# A minibinder at the surface of a GNAT acetyltransferase

The target, a GNAT-family acetyltransferase from *Ligilactobacillus*: MIRKASNTNEDVLMLQKLAKKTFYDTFAYENSEEDMKEYLETAYDFDVLKSEIECETSDYYFYLDGNDAVGFVKVNWADSQTEPDYPDALEIQRIYSLKEYHGHGIGAALMEHAISVARELKRPMMWLGVEEQNKRAYRFYTKYGFKKVGTHVFMLGEDEQHDSVLVKNLED

The starting binder, 63 residues long: MLTEKHKRAIVEVLKEGKAKNVEEFIEYVGEINPELKEYLKTLPDRIVKFIAYMARIELYQNQ

Predicted starting complex, target first:
């Protein structure tokens, strides 16, 4: 079952626990415990997540297995989008599921829900960014009709990182 | 506190690509968000780089 996260303390804590766990499972393999702890304590702070839930042009949705939240998606539109280039779009910013639930169709269900939200909000398109080397995610998005339209390059000193920008047209 | 506004400032500096090191990165971030500059100044360079990397990932990321 998929439902919208509310600004209740219960839902904020549920989002916090889920988001920290999915982030940790995704990135702990390649990173130190100290680095992970610093980021999780600041980026996934209770008040930060509550303010994101309370934002009128952004929503979180849980995928529930019984009473347990095992995946989530964050969508943004209007001024809440992370980039200004697609003013009429619905952006998918975050889509995750617990590692032990990978391969159970949760990602597909969350993607289909995000598409339905875009149609309900009458957005003519959706967009997302994905790390260029993330082939698994790229294949997933192209399965749902997202197509690469550009790239973003990010630099700090000699560190250079590339993201692909993918767009799905909802108007036919 | 690392809010969406903070992450956007970080990513804007990364996209401009002018920072040659962490010290310059923190200064450029501070031109956009002075509060974030004060926080980043308290951290080792390695952790600042990690935060910058994760801010990018989380603005454009997926599973």
């Amino acid at each position: 079952m998929i439902r919208k996260a509310s600004n209740t303390n219960e839902d904020v804590l549920m989002l916090q626990k889920l988001a920290k766990k999915t982030f940790y499972d995704t990135f702990a393999y390649e990173n130190s415990e100290e680095d992970m702890k610093e980021y999780l304590e600041t980026a996934y702070d209770f008040d930060v997540l509550k303010s994101e839930i309370e934002c009128e042009t952004s929503d979180y949705y849980f995928y529930l297995d019984g009473n347990d939240a095992v995946g989530f998606v964050k969508v943004n539109w209007a001024d809440s989008q992370t980039e200004p280039d697609y003013p009429d779009a619905l952006e998918i910013q975050r889509i995750y599921s617990l590692k032990e639930y990978h391969g159970h169709g949760i990602g597909a269900a969350l993607m289909e829900h995000a598409i339905s939200v875009a149609r309900e909000l009458k957005r003519p398109m959706m967009w997302l960014g994905v790390e260029e080397q993330n082939k698994r995610a790229y294949r997933f998005y192209t399965k749902y009709g997202f197509k690469k339209v550009g790239t973003h390059v990010f630099m700090l000193g000699e560190d250079e990182q590339h993201d692909s920008v993918l767009v799905k047209n909802l108007e036919d | 506190m690392l809010t969406e506004k903070h992450k956007r400032a970080i990513v804007e500096v990364l996209k401009e690509g002018k920072a040659k090191n962490v010290e310059e990165f923190i200064e450029y971030v501070g031109e956009i968000n002075p509060e974030l500059k004060e926080y980043l100044k308290t951290l080792p360079d390695r952790i600042v780089k990690f935060i910058a990397y994760m801010a990018r990932i989380e603005l454009y990321q997926n599973q």

The binder's first and fourth helices made most of the initial contacts. On one side, the target offered a helical region with aromatic Phe23, Phe27, Tyr39 and Tyr44 near acidic Asp35. On the other, its strands presented Phe154, Leu156, Gln161 and Asp163, with the Ser80–Glu83 loop also within reach.

All structures and binding effects described here were computed, and none was measured. Mutations always refer to the binder, and each mutant was compared with its parent, the best design up to that point.

## 1. Arg8→Leu/Ala19→Ser

Predicted binding was essentially unchanged, and the parent was kept. Arg8 had hydrogen-bonded to the target's backbone at Ser80 and Gln81, whereas leucine packed against target Thr82, perhaps in compensation. Position 19 held target Gly157 by a backbone hydrogen bond, which serine preserved.

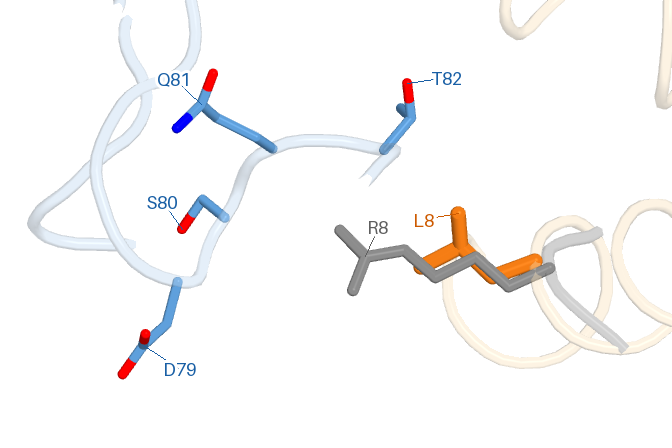
Arg8→Leu beside target Asp79–Thr82, with the old side chain gray, the new one orange and target residues blue. Dashes in these pictures mark polar contacts in a single prediction; only those that persist from model to model count as bonds in the text.

## 2. Lys7→Asp/Lys15→Tyr

Predicted affinity fell, and the parent stayed. Lys15 had formed a salt bridge with target Glu83 and lain against target Phe154, while Lys7 had faced the like charge of target Arg94. The mutant could not be placed reliably, leaving the cause unclear.

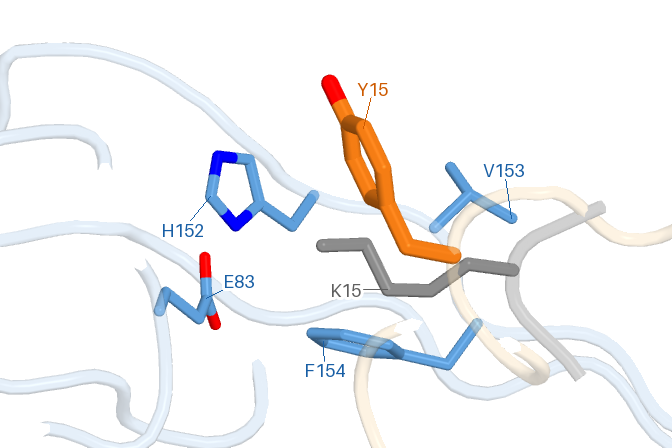
Lys15→Tyr near target Glu83, His152 and Phe154.

## 3. Ile57→Asn/Leu59→Phe

This mutant was predicted to bind better and became the parent. Ile57 had touched target Phe27; asparagine, although polar, packed against both Phe27 and Phe23. Phe59 met target Thr82 as leucine had, but with a broad, flat ring. Better fit at either position might account for the gain.

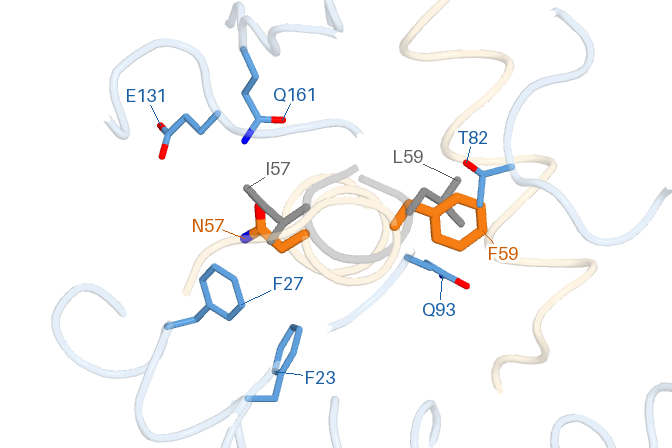
Ile57→Asn/Leu59→Phe with target Phe23, Phe27 and Thr82.

## 4. Met54→Tyr/Glu58→Tyr

Predicted affinity was lower, so neither mutation was kept. Met54 had nestled among target Phe23, Met36 and Tyr39, and Glu58 had hydrogen-bonded to Tyr39 and paired with target Arg94. The binder shifted: Tyr54 hydrogen-bonded to target Glu30 and Asn31, and Tyr58 rested on target Gln93. The rigid rings may have been too bulky for the original arrangement.

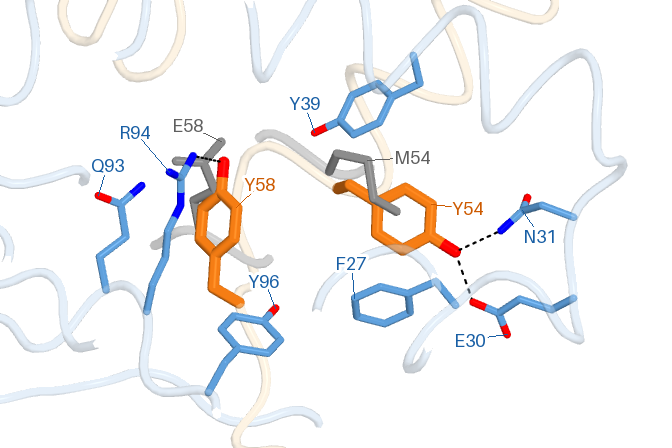
Met54→Tyr/Glu58→Tyr near target Glu30, Asn31, Tyr39 and Gln93, with the parent laid onto the mutant's pose.

## 5. Phe25→Met/Met54→Trp

Predicted binding was sharply reduced, and the parent remained. Met25 retained the contact with target Leu156. Trp54 exchanged target Met36 and Tyr39 for Ala43 and Tyr44, while the binder's Leu2 lost its hold on target Tyr39 and Thr42. Crowding by the large indole is a plausible explanation, though Met25 may have contributed.

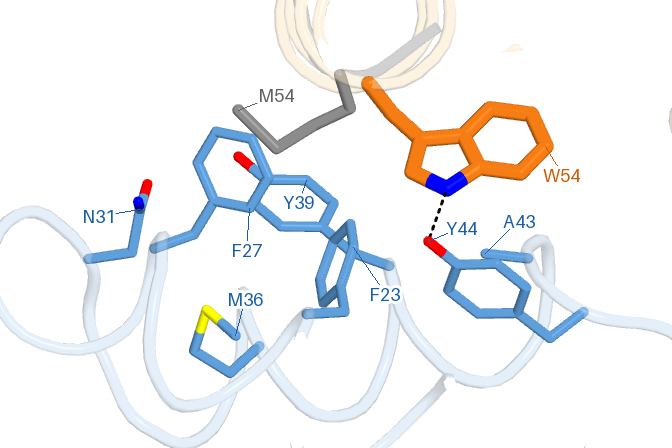
Met54→Trp among target Phe23, Met36, Tyr39, Ala43 and Tyr44.

## 6. Ala19→Arg/Phe25→Ser

The mutant was far less likely to bind, by the model, and was discarded. Ala19 had bonded to the backbone of target Gly157, and Phe25 had covered target Leu156. No dependable pose emerged, but serine would offer that leucine little nonpolar surface, and arginine might crowd the neighboring loop.

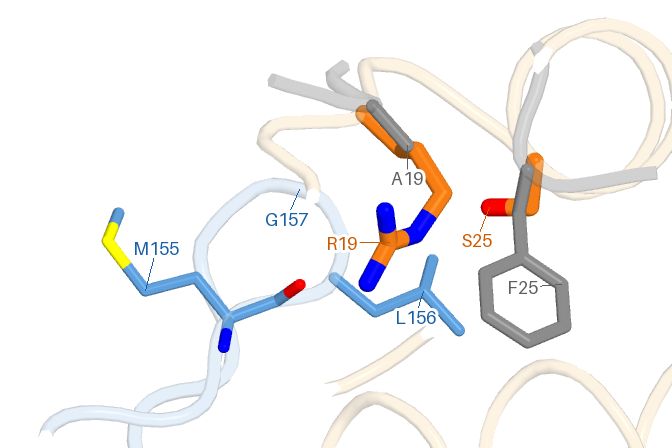
Ala19→Arg/Phe25→Ser by target Met155–Gly157, with the mutant laid onto the parent's pose.

## 7. Tyr53→Phe/Ala55→Val

Predicted affinity rose, and both mutations were carried forward. Tyr53 had packed only against target Gln161; phenylalanine also reached target Phe154, Leu156 and Asp159. Val55 kept the backbone hydrogen bond to target Tyr39 and added packing against it. Both changes increased nonpolar character beside hydrophobic target residues, which probably helped.

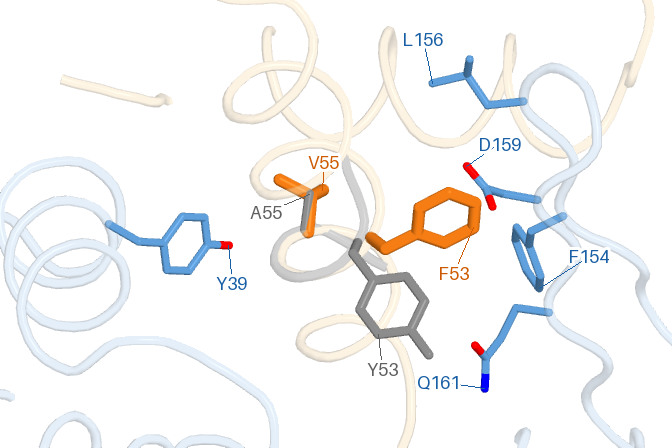
Tyr53→Phe/Ala55→Val with target Tyr39, Phe154, Leu156 and Gln161.

## 8. Glu4→Asp/Arg46→Ile/Gln61→Phe

This combination was predicted to bind worse and was set aside. Asp4 remained near the like-charged target Glu52, and Ile46 gave up the salt bridge to target Asp35. Phe61 settled on target Thr26, Phe27 and Glu131, away from glutamine's partners Arg94, Ile95 and Tyr141. The lost ion pair or this rearrangement could have been responsible.

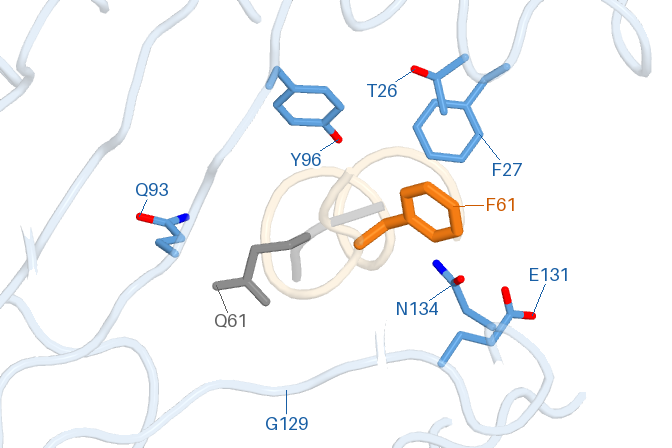
Gln61→Phe near target Thr26, Phe27, Tyr96 and Glu131.

## 9. Lys49→Thr/Ala52→Val/Glu58→Arg

Predicted affinity fell steeply, leaving the parent in place. Lys49 had paired with target Asp159, Ala52 had grazed target Leu156, and Glu58 had paired with target Arg94. The mutant's position was uncertain, but threonine cannot form a salt bridge, and Arg58 might have been repelled by the target's arginine.

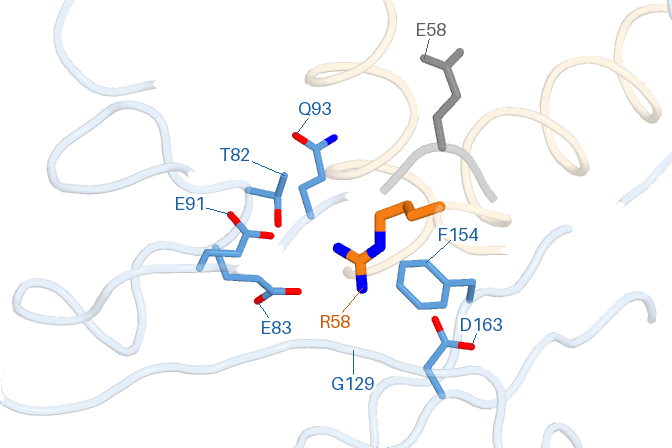
Glu58→Arg near target Glu83, Glu91 and Gln93, with the mutant laid onto the parent's pose.

## 10. Arg8→Lys/Lys15→Phe

Predicted binding stayed about the same, and the parent was retained. Like arginine, Lys8 donated hydrogen bonds to the target's loop backbone, now at Asp79 and Gln81. Phe15 traded the salt bridge with target Glu83 for packing on target His152, while still touching Phe154. The exchange appeared roughly even.

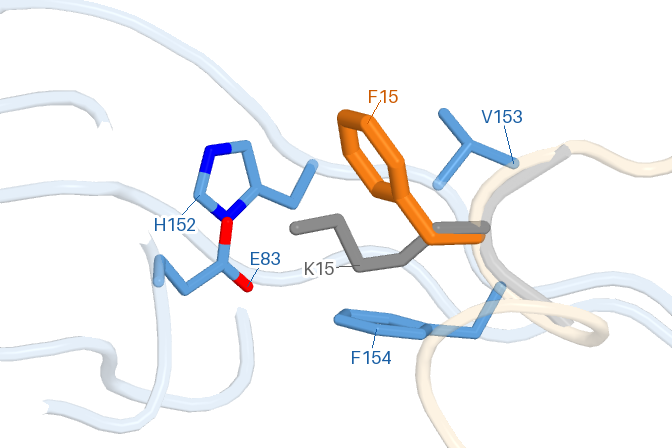
Lys15→Phe with target Glu83, His152 and Phe154.

## 11. Leu2→Ala/Glu4→His

Predicted binding was reduced, and the mutant was dropped. Leu2 had packed on target Tyr39 and Ala43 and bonded to the backbone of Thr42. Neither new residue made a stable contact, and the binder's Met1 also came loose. Any relief of repulsion from target Glu52 seemed outweighed by the loosened N-terminus.

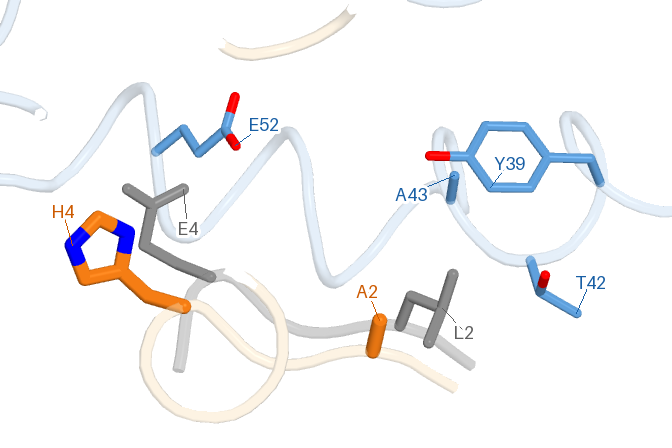
Leu2→Ala/Glu4→His beside target Tyr39, Thr42, Ala43 and Glu52.

## 12. Glu4→Ile/Arg8→Gln/Arg46→Ile

The mutant was less likely to bind, by the model, and was not adopted. Neither isoleucine engaged the target consistently, and Gln8 only brushed the target loop where arginine had made hydrogen bonds. Since position 8 had tolerated other residues, the missing salt bridge to target Asp35 was the likelier cost.

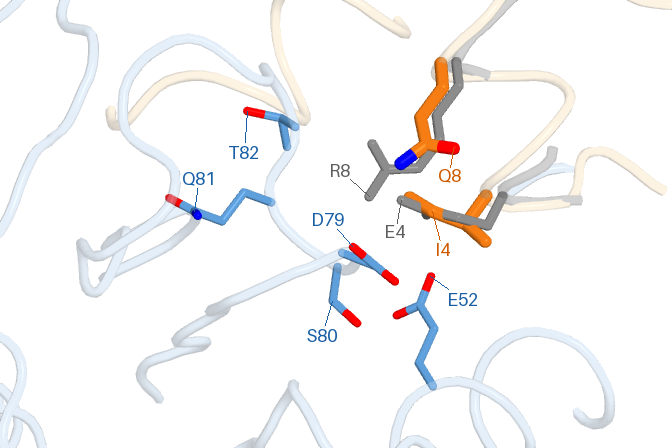
Glu4→Ile/Arg8→Gln near target Glu52 and Asp79–Thr82.

## 13. Ala19→Ser/Phe59→Trp/Gln63→Glu

Predicted affinity was lower, and the parent stood. Ser19 still bonded to target Gly157, Trp59 still packed on target Thr82, and position 63 remained loosely engaged. These contacts did not explain the decline, although the binder's Arg8, Glu58 and Asn62 lost hydrogen bonds elsewhere.

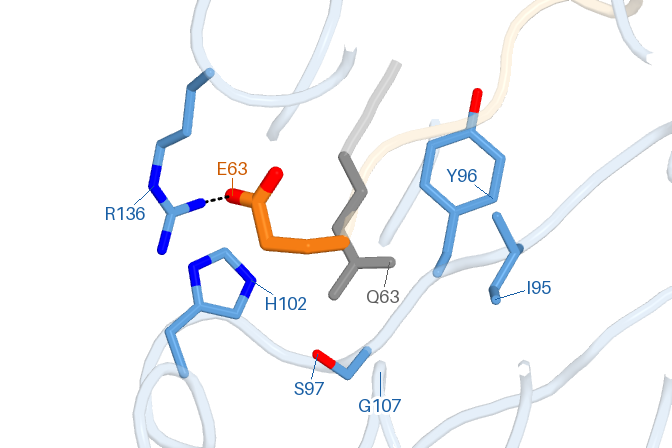
Gln63→Glu near target Ile95, Tyr96, Ser97 and His102.

## 14. Arg8→Gln/Phe53→Thr/Arg56→Asn

The mutant was predicted to bind much worse and was rejected. Gln8 and Thr53 made no lasting contacts, so Phe53's broad packing around target Leu156 disappeared. Asn56 hydrogen-bonded to target Gln161 but lacked arginine's salt bridge with target Asp163. The shorter side chains probably left the target's strands poorly covered.

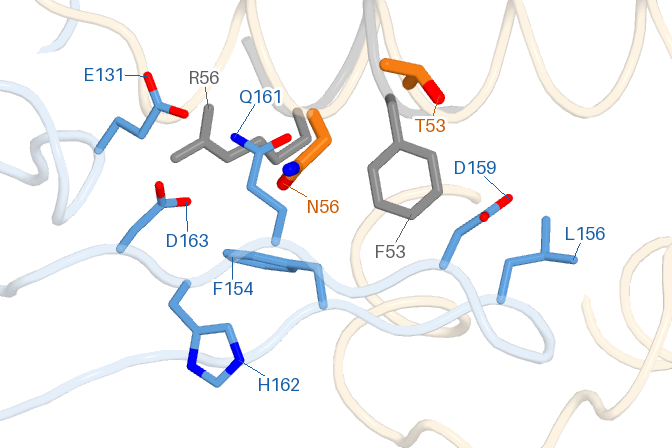
Phe53→Thr/Arg56→Asn against target Phe154, Leu156, Gln161 and Asp163.

## 15. Ile47→Lys/Glu58→Val

Predicted affinity fell, and neither change was retained. Lys47 formed a salt bridge with target Glu38, where isoleucine had contributed little. Val58 preserved packing on target Phe23, Tyr39 and Tyr44 but lost the polar links to Tyr39, Gln93 and Arg94. Packing alone seemed an inadequate substitute for glutamate.

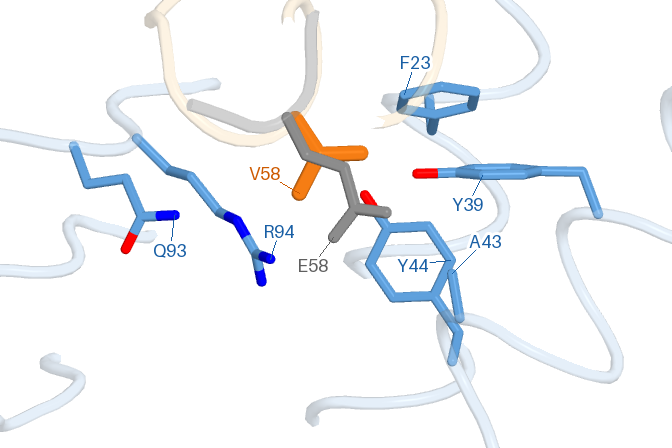
Glu58→Val among target Phe23, Tyr39, Tyr44 and Arg94.

## 16. Lys15→Phe/Arg56→Tyr/Gln61→Gly

Predicted binding was improved, making this the new parent. Phe15 again packed on target His152 and Phe154. Tyr56 replaced the salt bridge to target Asp163 with a hydrogen bond and packing, while keeping contact with Phe154 and Gln161. Gly61 gave up glutamine's packing for a backbone hydrogen bond to target Tyr96. Because Phe15 had appeared in a neutral mutant, the gain may have come from tyrosine's fit or glycine's flexibility.

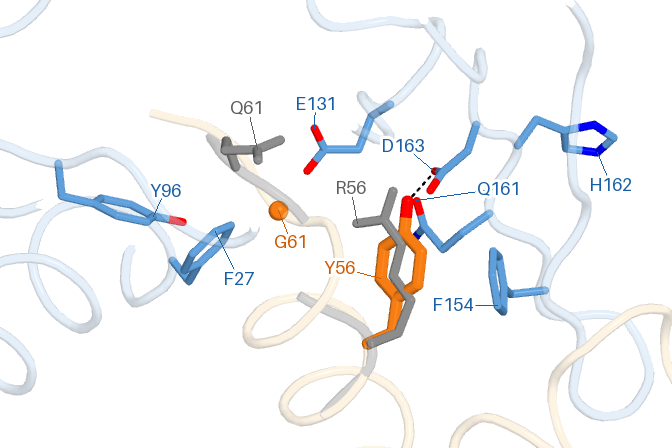
Arg56→Tyr/Gln61→Gly with target Tyr96, Phe154, Gln161 and Asp163.

## 17. Glu16→Val/Arg46→Ala

Predicted affinity was far lower, and the parent was kept. Val16 lost the backbone hydrogen bond to target Val153, perhaps through a change in loop shape, and Ala46 could not pair with target Asp35. Every mutant lacking Arg46 had lower predicted affinity, though each carried other mutations too.

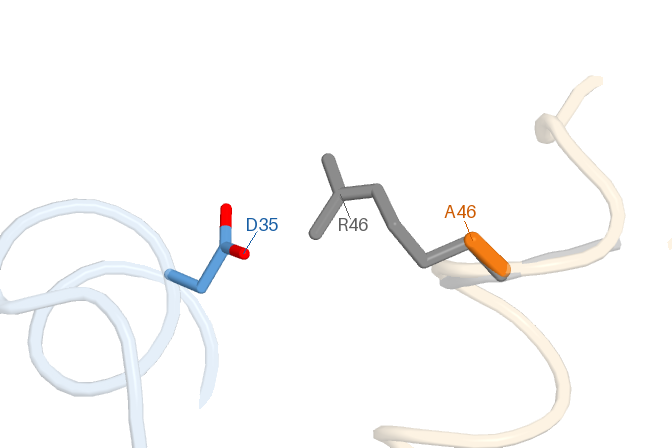
Arg46→Ala opposite target Asp35.

## The resulting binder

The best design was mutant 16: MLTEKHKRAIVEVLFEGKAKNVEEFIEYVGEINPELKEYLKTLPDRIVKFIAFMVYNEFYGNQ

It combined Lys15→Phe/Tyr53→Phe/Ala55→Val/Arg56→Tyr/Ile57→Asn/Leu59→Phe/Gln61→Gly. Its predicted affinity was much higher than that of the starting binder, and its interface was modelled with confidence.

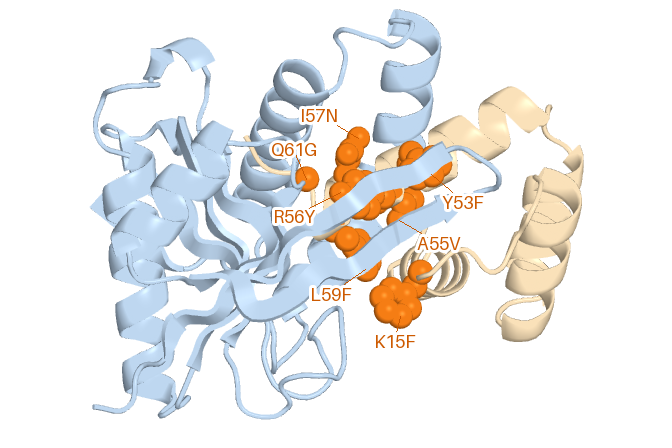
The final complex, with the target pale blue, the binder pale orange and side chains that differ from the start shown as orange spheres.

## What the target asks of a binder

Mutations were made in groups, so preferences at single positions remain inferences. Over target Phe154 and Leu156, the predictions favored broad nonpolar cover, supplied by binder Phe25, Phe53 and Tyr56, whose hydroxyl could also engage target Asp163. Around target Tyr39, they favored aliphatic or flexible side chains at binder Leu2, Met54 and Val55. Binder Asn57 and Phe59 suited the surfaces at target Phe27 and Thr82, and Gly61 suited the approach to target Tyr96.

The favored polar anchors were binder Arg46 and Lys49, opposite target Asp35 and Asp159, and Glu58, hydrogen-bonded to target Tyr39. Backbone bonds from binder positions 14, 16 and 19 secured the target's Val153–Gly157 segment. Binder positions 8 and 15 were more permissive.

The predictions argued against large rings at binder position 54, small side chains at 2, 25 or 53, loss of the positive charge at 46, and replacement of Glu58.